# Tuning a minibinder against a DUF2087 domain-containing protein

The starting design is a 70-residue minibinder that meets its target, a DUF2087 domain-containing protein, mainly through two strands and the neighbouring loops.

Target sequence: MSTFSRRETIPLAIDDLSGFARALRASLDAPPSHQQMLGLIARAAGYRNYQQLRAQAEPKPKADPKQVARALRHFDEHGRLLRFPGRTAMQALCLASIWARIPPRQVFNEREISARIDLHCAFRDAAQIRRSMVENRMLTRTCDGARYSRIEHRPSPEALALIAALQKL

Starting design: SEEFYGYIEFEDEDGNIFYLIPGAGEEGFQSPYIRKNKKKIIAQLEKLAKKTKNPKVKKSYEDDIKILES

This is the structural model for those sequences.
Amino acid sequence: MSTFSRRETIPLAIDDLSGFARALRASLDAPPSHQQMLGLIARAAGYRNYQQLRAQAEPKPKADPKQVARALRHFDEHGRLLRFPGRTAMQALCLASIWARIPPRQVFNEREISARIDLHCAFRDAAQIRRSMVENRMLTRTCDGARYSRIEHRPSPEALALIAALQKL
Amino acid sequence: SEEFYGYIEFEDEDGNIFYLIPGAGEEGFQSPYIRKNKKKIIAQLEKLAKKTKNPKVKKSYEDDIKILES
Repeated sequence: MSTFSRRETIPLAIDDLSGFARALRASLDAPPSHQQMLGLIARAAGYRNYQQLRAQAEPKPKADPKQVARALRHFDEHGRLLRFPGRTAMQALCLASIWARIPPRQVFNEREISARIDLHCAFRDAAQIRRSMVENRMLTRTCDGARYSRIEHRPSPEALALIAALQKL
Repeated sequence: SEEFYGYIEFEDEDGNIFYLIPGAGEEGFQSPYIRKNKKKIIAQLEKLAKKTKNPKVKKSYEDDIKILES
């Protein structure tokens, strides 16, 4: 450890989080429960809760580069969807690129959401795409069809890779 | 050894979770709601930029920070 006047950061790696929580609890009078301690540690480490910390520690599936490359063929040089693919897996991946470009936490009427979809398509059939996004649980719609909003979900590794590739166009 | 493509998982003051994907374009980052929360989002982008070794991905995160700061 340096005694310089410069600020230093001391990294700490914890190999066994449950064991770490148990040791902390053992050192306290009237400690919180094990689950509460895990939550405190997760929030102190910058996570929302223990579930988020645990999800980040697990190995993530890697993007299938063949699936990403196949999806890219449906986009033009400007990153707009040229045509809607016929296969369900390709549909979902292409829709994810449009979903990522819709602002979260905003309510749109049908005309507004269709106009936003049209920005990212080289064809004029926003109704098909809008309907497919509802079916794929990427948009929610009120029963009367008057209001739409983006359904929040964790993006797939392929969707993230596709969007990164479209950015380079 | 593989490219890591990050995303922003952000919890607002009401406990609602939303996701932003760096590199998806300016439109999502320019919304009034996103810009209202820009400090928290920039902090996440900075963390992602420090974690990645891929310079193109790192630049993508830095470009999104510029959008939020503009």

Everything said here about binding, structures and outcomes alike, comes from computational prediction rather than measurement.

The binder's second strand runs along the target, with Y19 making backbone hydrogen bonds to target R150 and E152. Just beyond it, binder I21 nestles among target W99, A100, P155, L160 and I163. Binder F18, L20 and I34 gather around target P104, while binder E2, E9 and D12 form salt bridges with target K62, R154 and R105, respectively. Each mutant is compared with the working design, the best one so far.

## The loops and the second helix

G28A is predicted to be advantageous. In the loop after the second strand, glycine only grazes target R101 and P103, whereas alanine lightly brushes the stretch from A100 to P104. Its methyl group may fill a little space or steady the loop. Although binder E9 loses its salt bridge to target R154, G28A joins the working design.

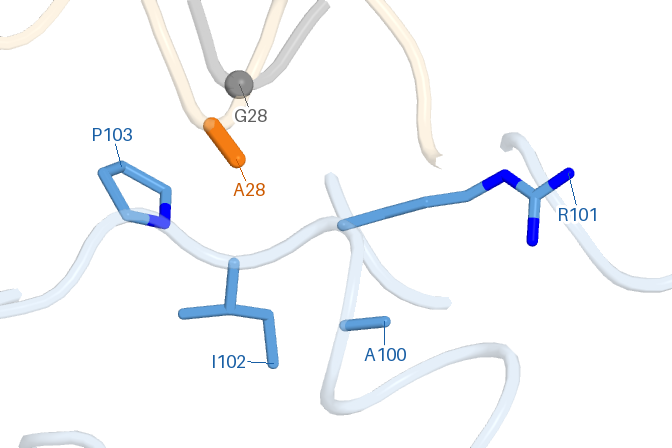
G28A beside target A100, R101, I102 and P103, with the old side chain gray, the new one orange and target residues blue. In every panel, a dashed line is a polar contact in that particular model; the text counts only contacts that most of the models share.

E2I is disfavored by the calculation and is dropped. Near the binder's N-terminus, the glutamate at this stage makes only glancing contact with target K62. Isoleucine rests against target P65 and A161 instead, and the binder repositions, perhaps at the expense of its fit elsewhere.

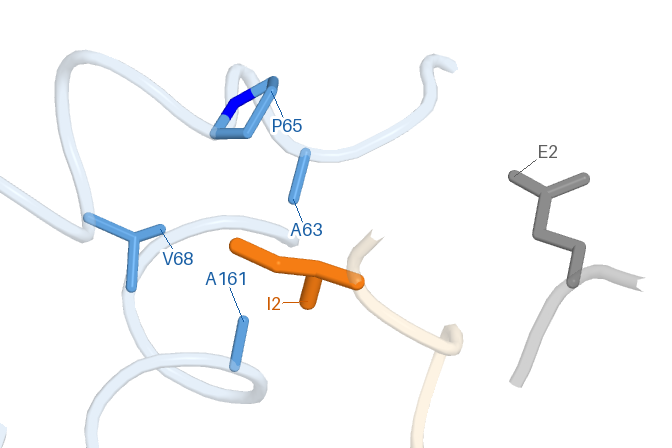
E2I near target A63, P65, V68 and A161, with the old binder laid onto the new pose.

K56Y, in the second helix, brings a large predicted loss. The lysine has no lasting contact with the target, while tyrosine leans on target K168, and binder S31 gains contact with target P103. These additions do not explain the loss, and K56 stays.

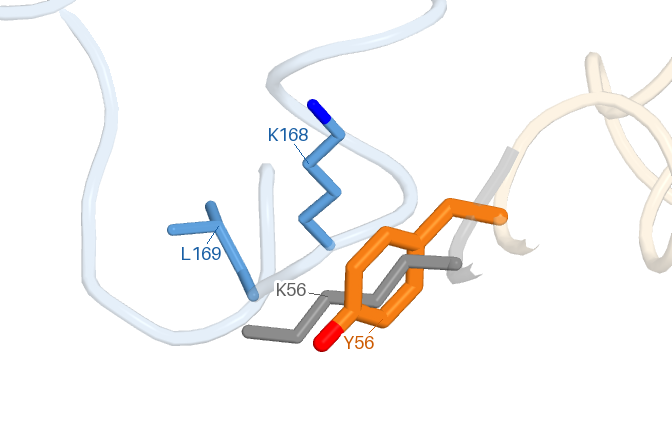
K56Y with target K168 and L169.

## The strands and their surroundings

With E9M, the modelled interaction gets much weaker. In the working design, this first-strand glutamate forms a salt bridge with target R54. Methionine is flexible but uncharged, and the mutant cannot be placed reliably on the target. The charge probably matters, and E9 is kept.

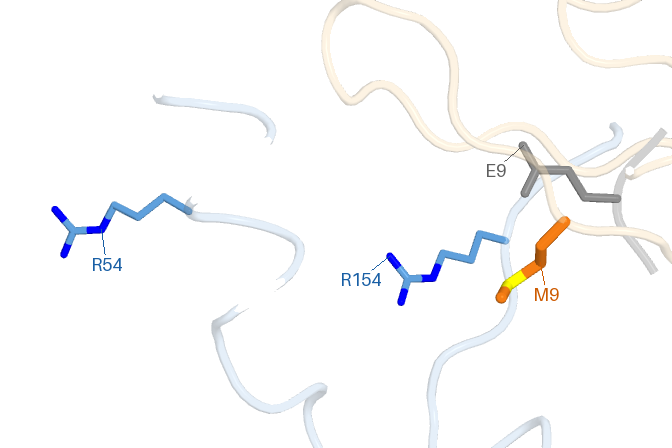
E9M with target R54 and R154.

Y33E is predicted to be tolerated, with no clear change, and is not adopted. This first-helix tyrosine lies against target R105 and hydrogen-bonds to it; glutamate keeps only the packing. Binder S31 gains a hydrogen bond to the target P104 backbone and contact with Q106, while binder A24 loses its backbone hydrogen bond to target R101. These changes may offset one another.

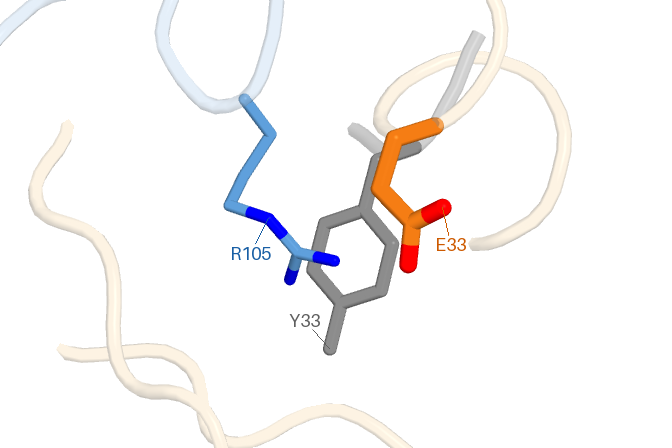
Y33E beside target R105.

The double mutant E9F and A28I is much less likely to bind, by the model. Phenylalanine touches target R54 but cannot form the salt bridge, and isoleucine presses against target R101, I102 and P103. The binder moves, and its Y19 stops resting on target E152. This mutant cannot separate the two effects, and both mutations are discarded.

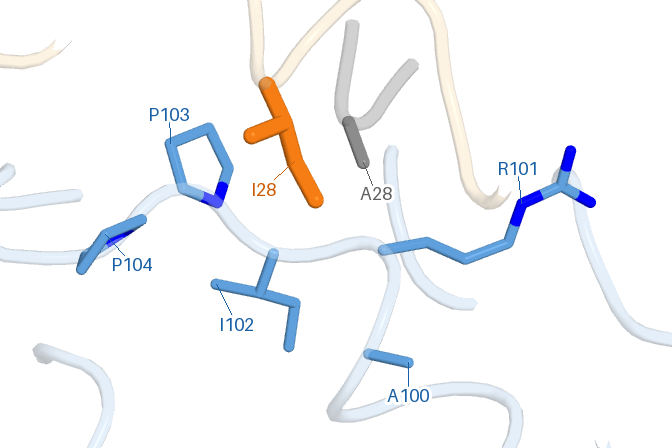
A28I with target A100, R101, I102, P103 and P104.

Combining G6W with E9Q is predicted to be severely damaging, so neither is kept. Tryptophan replaces a loop glycine that just reaches target L160, and glutamine removes the charge that paired with target R54. No dependable binding arrangement emerges. Crowding, lost charge or both could be responsible.

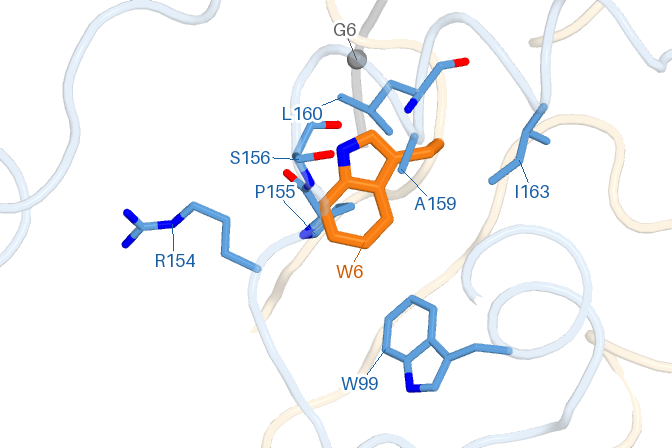
G6W near target W99, R154, P155, S156, A159, L160 and I163, with the mutant laid onto the earlier design's pose.

G6D together with F18N gives a predicted gain. Aspartate trades glycine's faint contact with target L160 for a salt bridge to K60. On the second strand, asparagine keeps phenylalanine's contacts with target P104 and R105, gives up E152 and adds a hydrogen bond to R105.

The binder also resettles. Its E9 now pairs with target R48, its I17 backbone hydrogen-bonds to R105, and its Y33 reaches P104, while the D12 salt bridge to R105 and the A24 hydrogen bond to R101 disappear. Polar side chains plausibly suit these basic patches, though neither mutation can be credited alone. Both enter the working design.

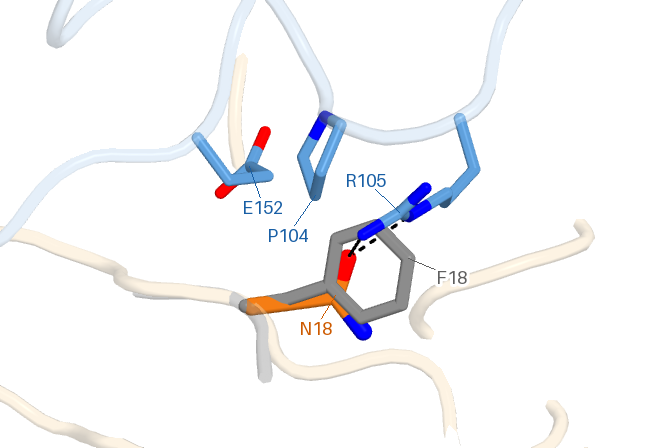
F18N with target P104, R105 and E152, with the old binder laid onto the new pose.

## The hydrophobic patch and its rim

The calculation disfavors G23M, which is set aside. This loop glycine skims target I163 and Q167, whereas methionine reaches L169 and makes a backbone hydrogen bond to Q167. Binder A24 regains its bond to target R101, but binder S60 loses its own to Q167. The exchange may be a poor one, or the loop may need glycine's flexibility.

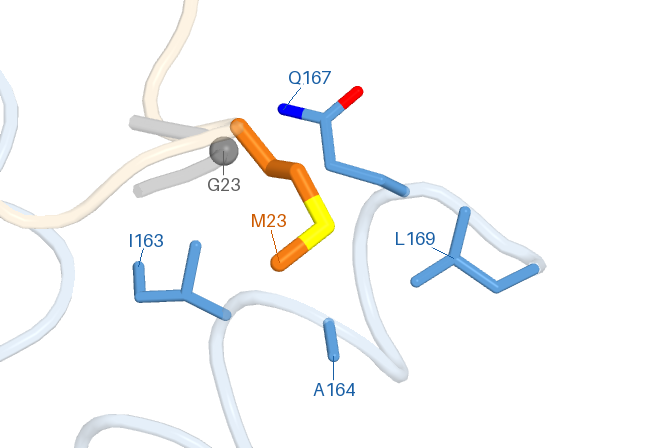
G23M with target I163, A164, Q167 and L169.

Y5F with I21L is predicted to be damaging and is not carried forward. At loop position 5, phenylalanine extends tyrosine's contact with target A164 to L160, I163 and Q167, and binder K47 newly touches target G46. Leucine keeps most of isoleucine's neighbours but loses target W99. That gap could be the cost, although neither mutation is tested alone.

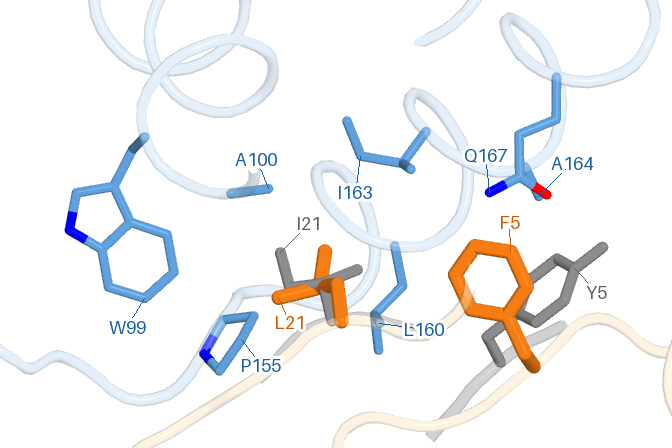
I21L and Y5F with target W99, A100, P155, L160, I163, A164 and Q167.

## Around the basic patches

For E9A plus E27R, the predicted loss is large, and both are rejected. Binder E9 bridges to target R48, touches Q52 and makes a backbone hydrogen bond to it. In the loop, binder E27 hydrogen-bonds to target H120 and, through a backbone contact, to R116. The mutant has no trustworthy placement. Alanine removes a salt bridge and arginine brings positive charge near R116, so either could contribute.

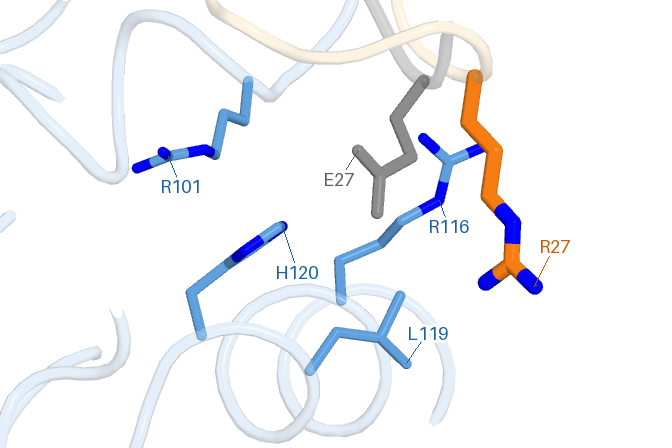
E27R near target R101, R116, L119 and H120, with the mutant laid onto the earlier design's pose.

F4L and I17V together leave the modelled interaction about the same, and the working design stands. Leucine loses phenylalanine's contact with target A161. On the second strand, valine preserves both the packing against target R48 and the backbone hydrogen bond to R105, suggesting that a shorter branched side chain suffices there.

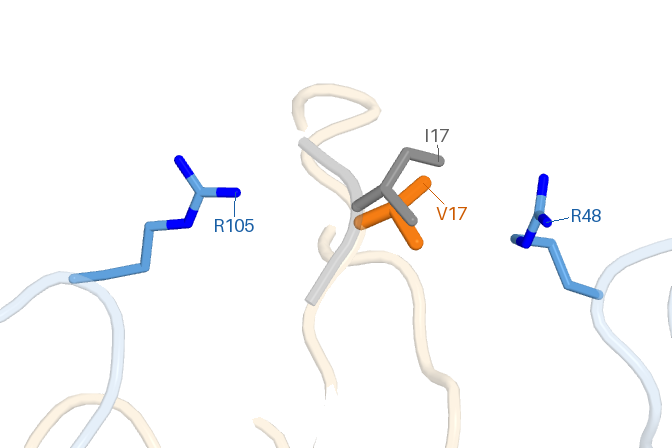
I17V with target R48 and R105.

## The second strand and the N-terminus

Y19W is strongly disfavored by the calculation, so tyrosine remains. Y19 combines backbone hydrogen bonds to target R150 and E152 with packing along E152 to P155. Tryptophan retains only H153 and R154, and the binder is displaced. The larger ring probably pushes the strand out of hydrogen-bonding position.

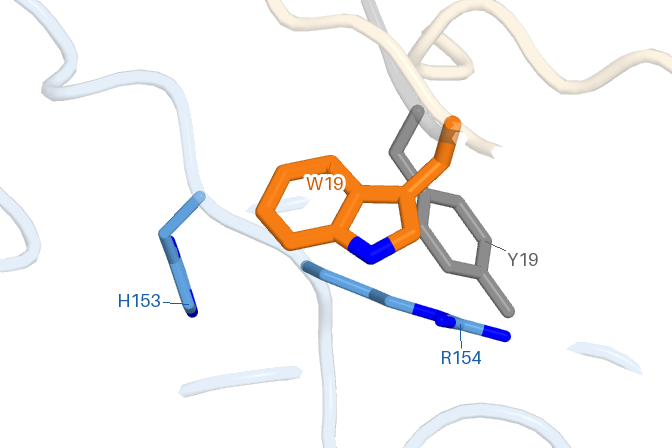
Y19W with target H153 and R154, with the old binder laid onto the new pose.

E2D makes no appreciable difference to the prediction and is not taken up. Glutamate now forms a salt bridge with target K62, while the shorter aspartate has no consistent partner. This bridge therefore seems dispensable, which suggests that the earlier isoleucine's problem lay in the new contacts and movement it brought.

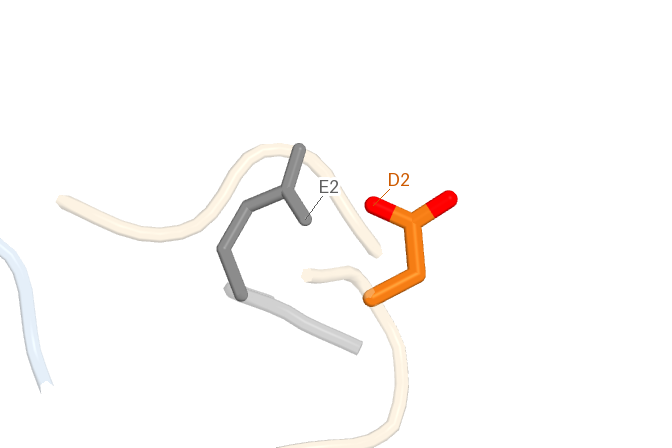
E2D, with the old binder laid onto the new pose and no target residue close enough to be drawn.

## The first strand and the second helix

E9F on its own makes binding far less likely, by the model, and is discarded. The glutamate engages target R48 and Q52; with phenylalanine, the binder's position becomes uncertain. As with methionine, a hydrophobic side chain appears unable to stand in for the carboxylate.

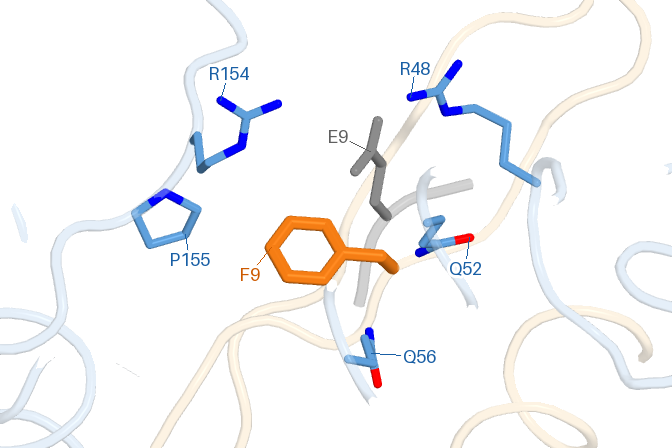
E9F near target R48, Q52, Q56, R154 and P155, with the mutant laid onto the earlier design's pose.

Pairing F10Y with K56H produces a large predicted loss, and neither is retained. Binder F10, on the first strand, has no persistent target contact, and binder K56 sits near the like charge of target K168. Histidine might be expected to ease that repulsion, yet the mutant cannot be docked with any certainty. The contacts offer no explanation.

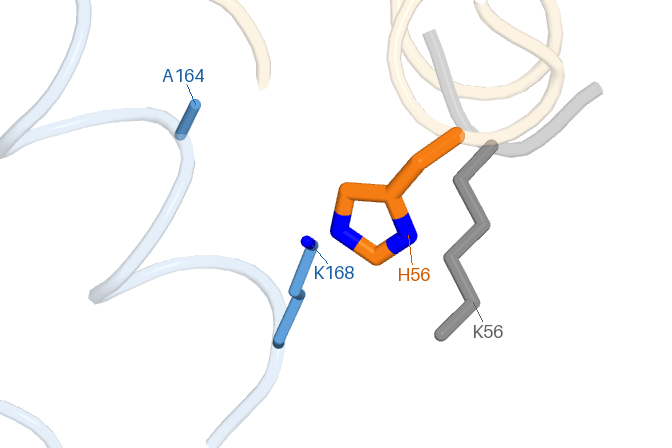
K56H near target A164 and K168, with the mutant laid onto the earlier design's pose.

## What this target wants from a binder

The best design overall carries G6D, F18N and G28A. It is strongly favored over the starting design by the calculation, and its interface is predicted with confidence.

Final design: SEEFYDYIEFEDEDGNINYLIPGAGEEAFQSPYIRKNKKKIIAQLEKLAKKTKNPKVKKSYEDDIKILES

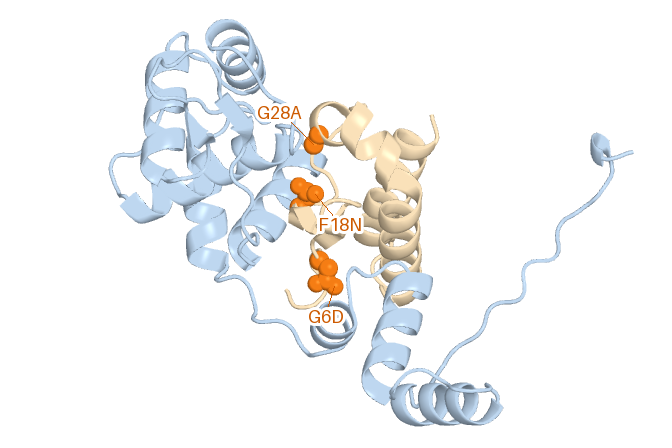
The whole final complex, with the target pale blue, the binder pale orange and the side chains that differ from the start as orange spheres.

The predictions favor acidic and polar side chains facing the target's basic residues. Glutamate at binder position 9, finally paired with target R48, is the clearest case: every mutant that replaces it brings a large predicted loss. Binder D6 against target K60 and binder N18 against target R105 are favored as a pair.

They also favor a close fit at the centre: binder Y19 along target R150 and E152 to P155, and a small alanine at position 28 beside target R101. Binder I21 occupies the hydrophobic patch around target W99 and L160, though the evidence for preferring it to leucine comes from a double mutant.

The calculations allow some freedom at the edges, tolerating E2D, Y33E and the F4L and I17V pair. They argue against isoleucine at position 2, tryptophan at 19, methionine at 23 and tyrosine at 56. On this target, added hydrophobic contacts often accompany a predicted loss, so a new contact needs weighing against whatever it displaces.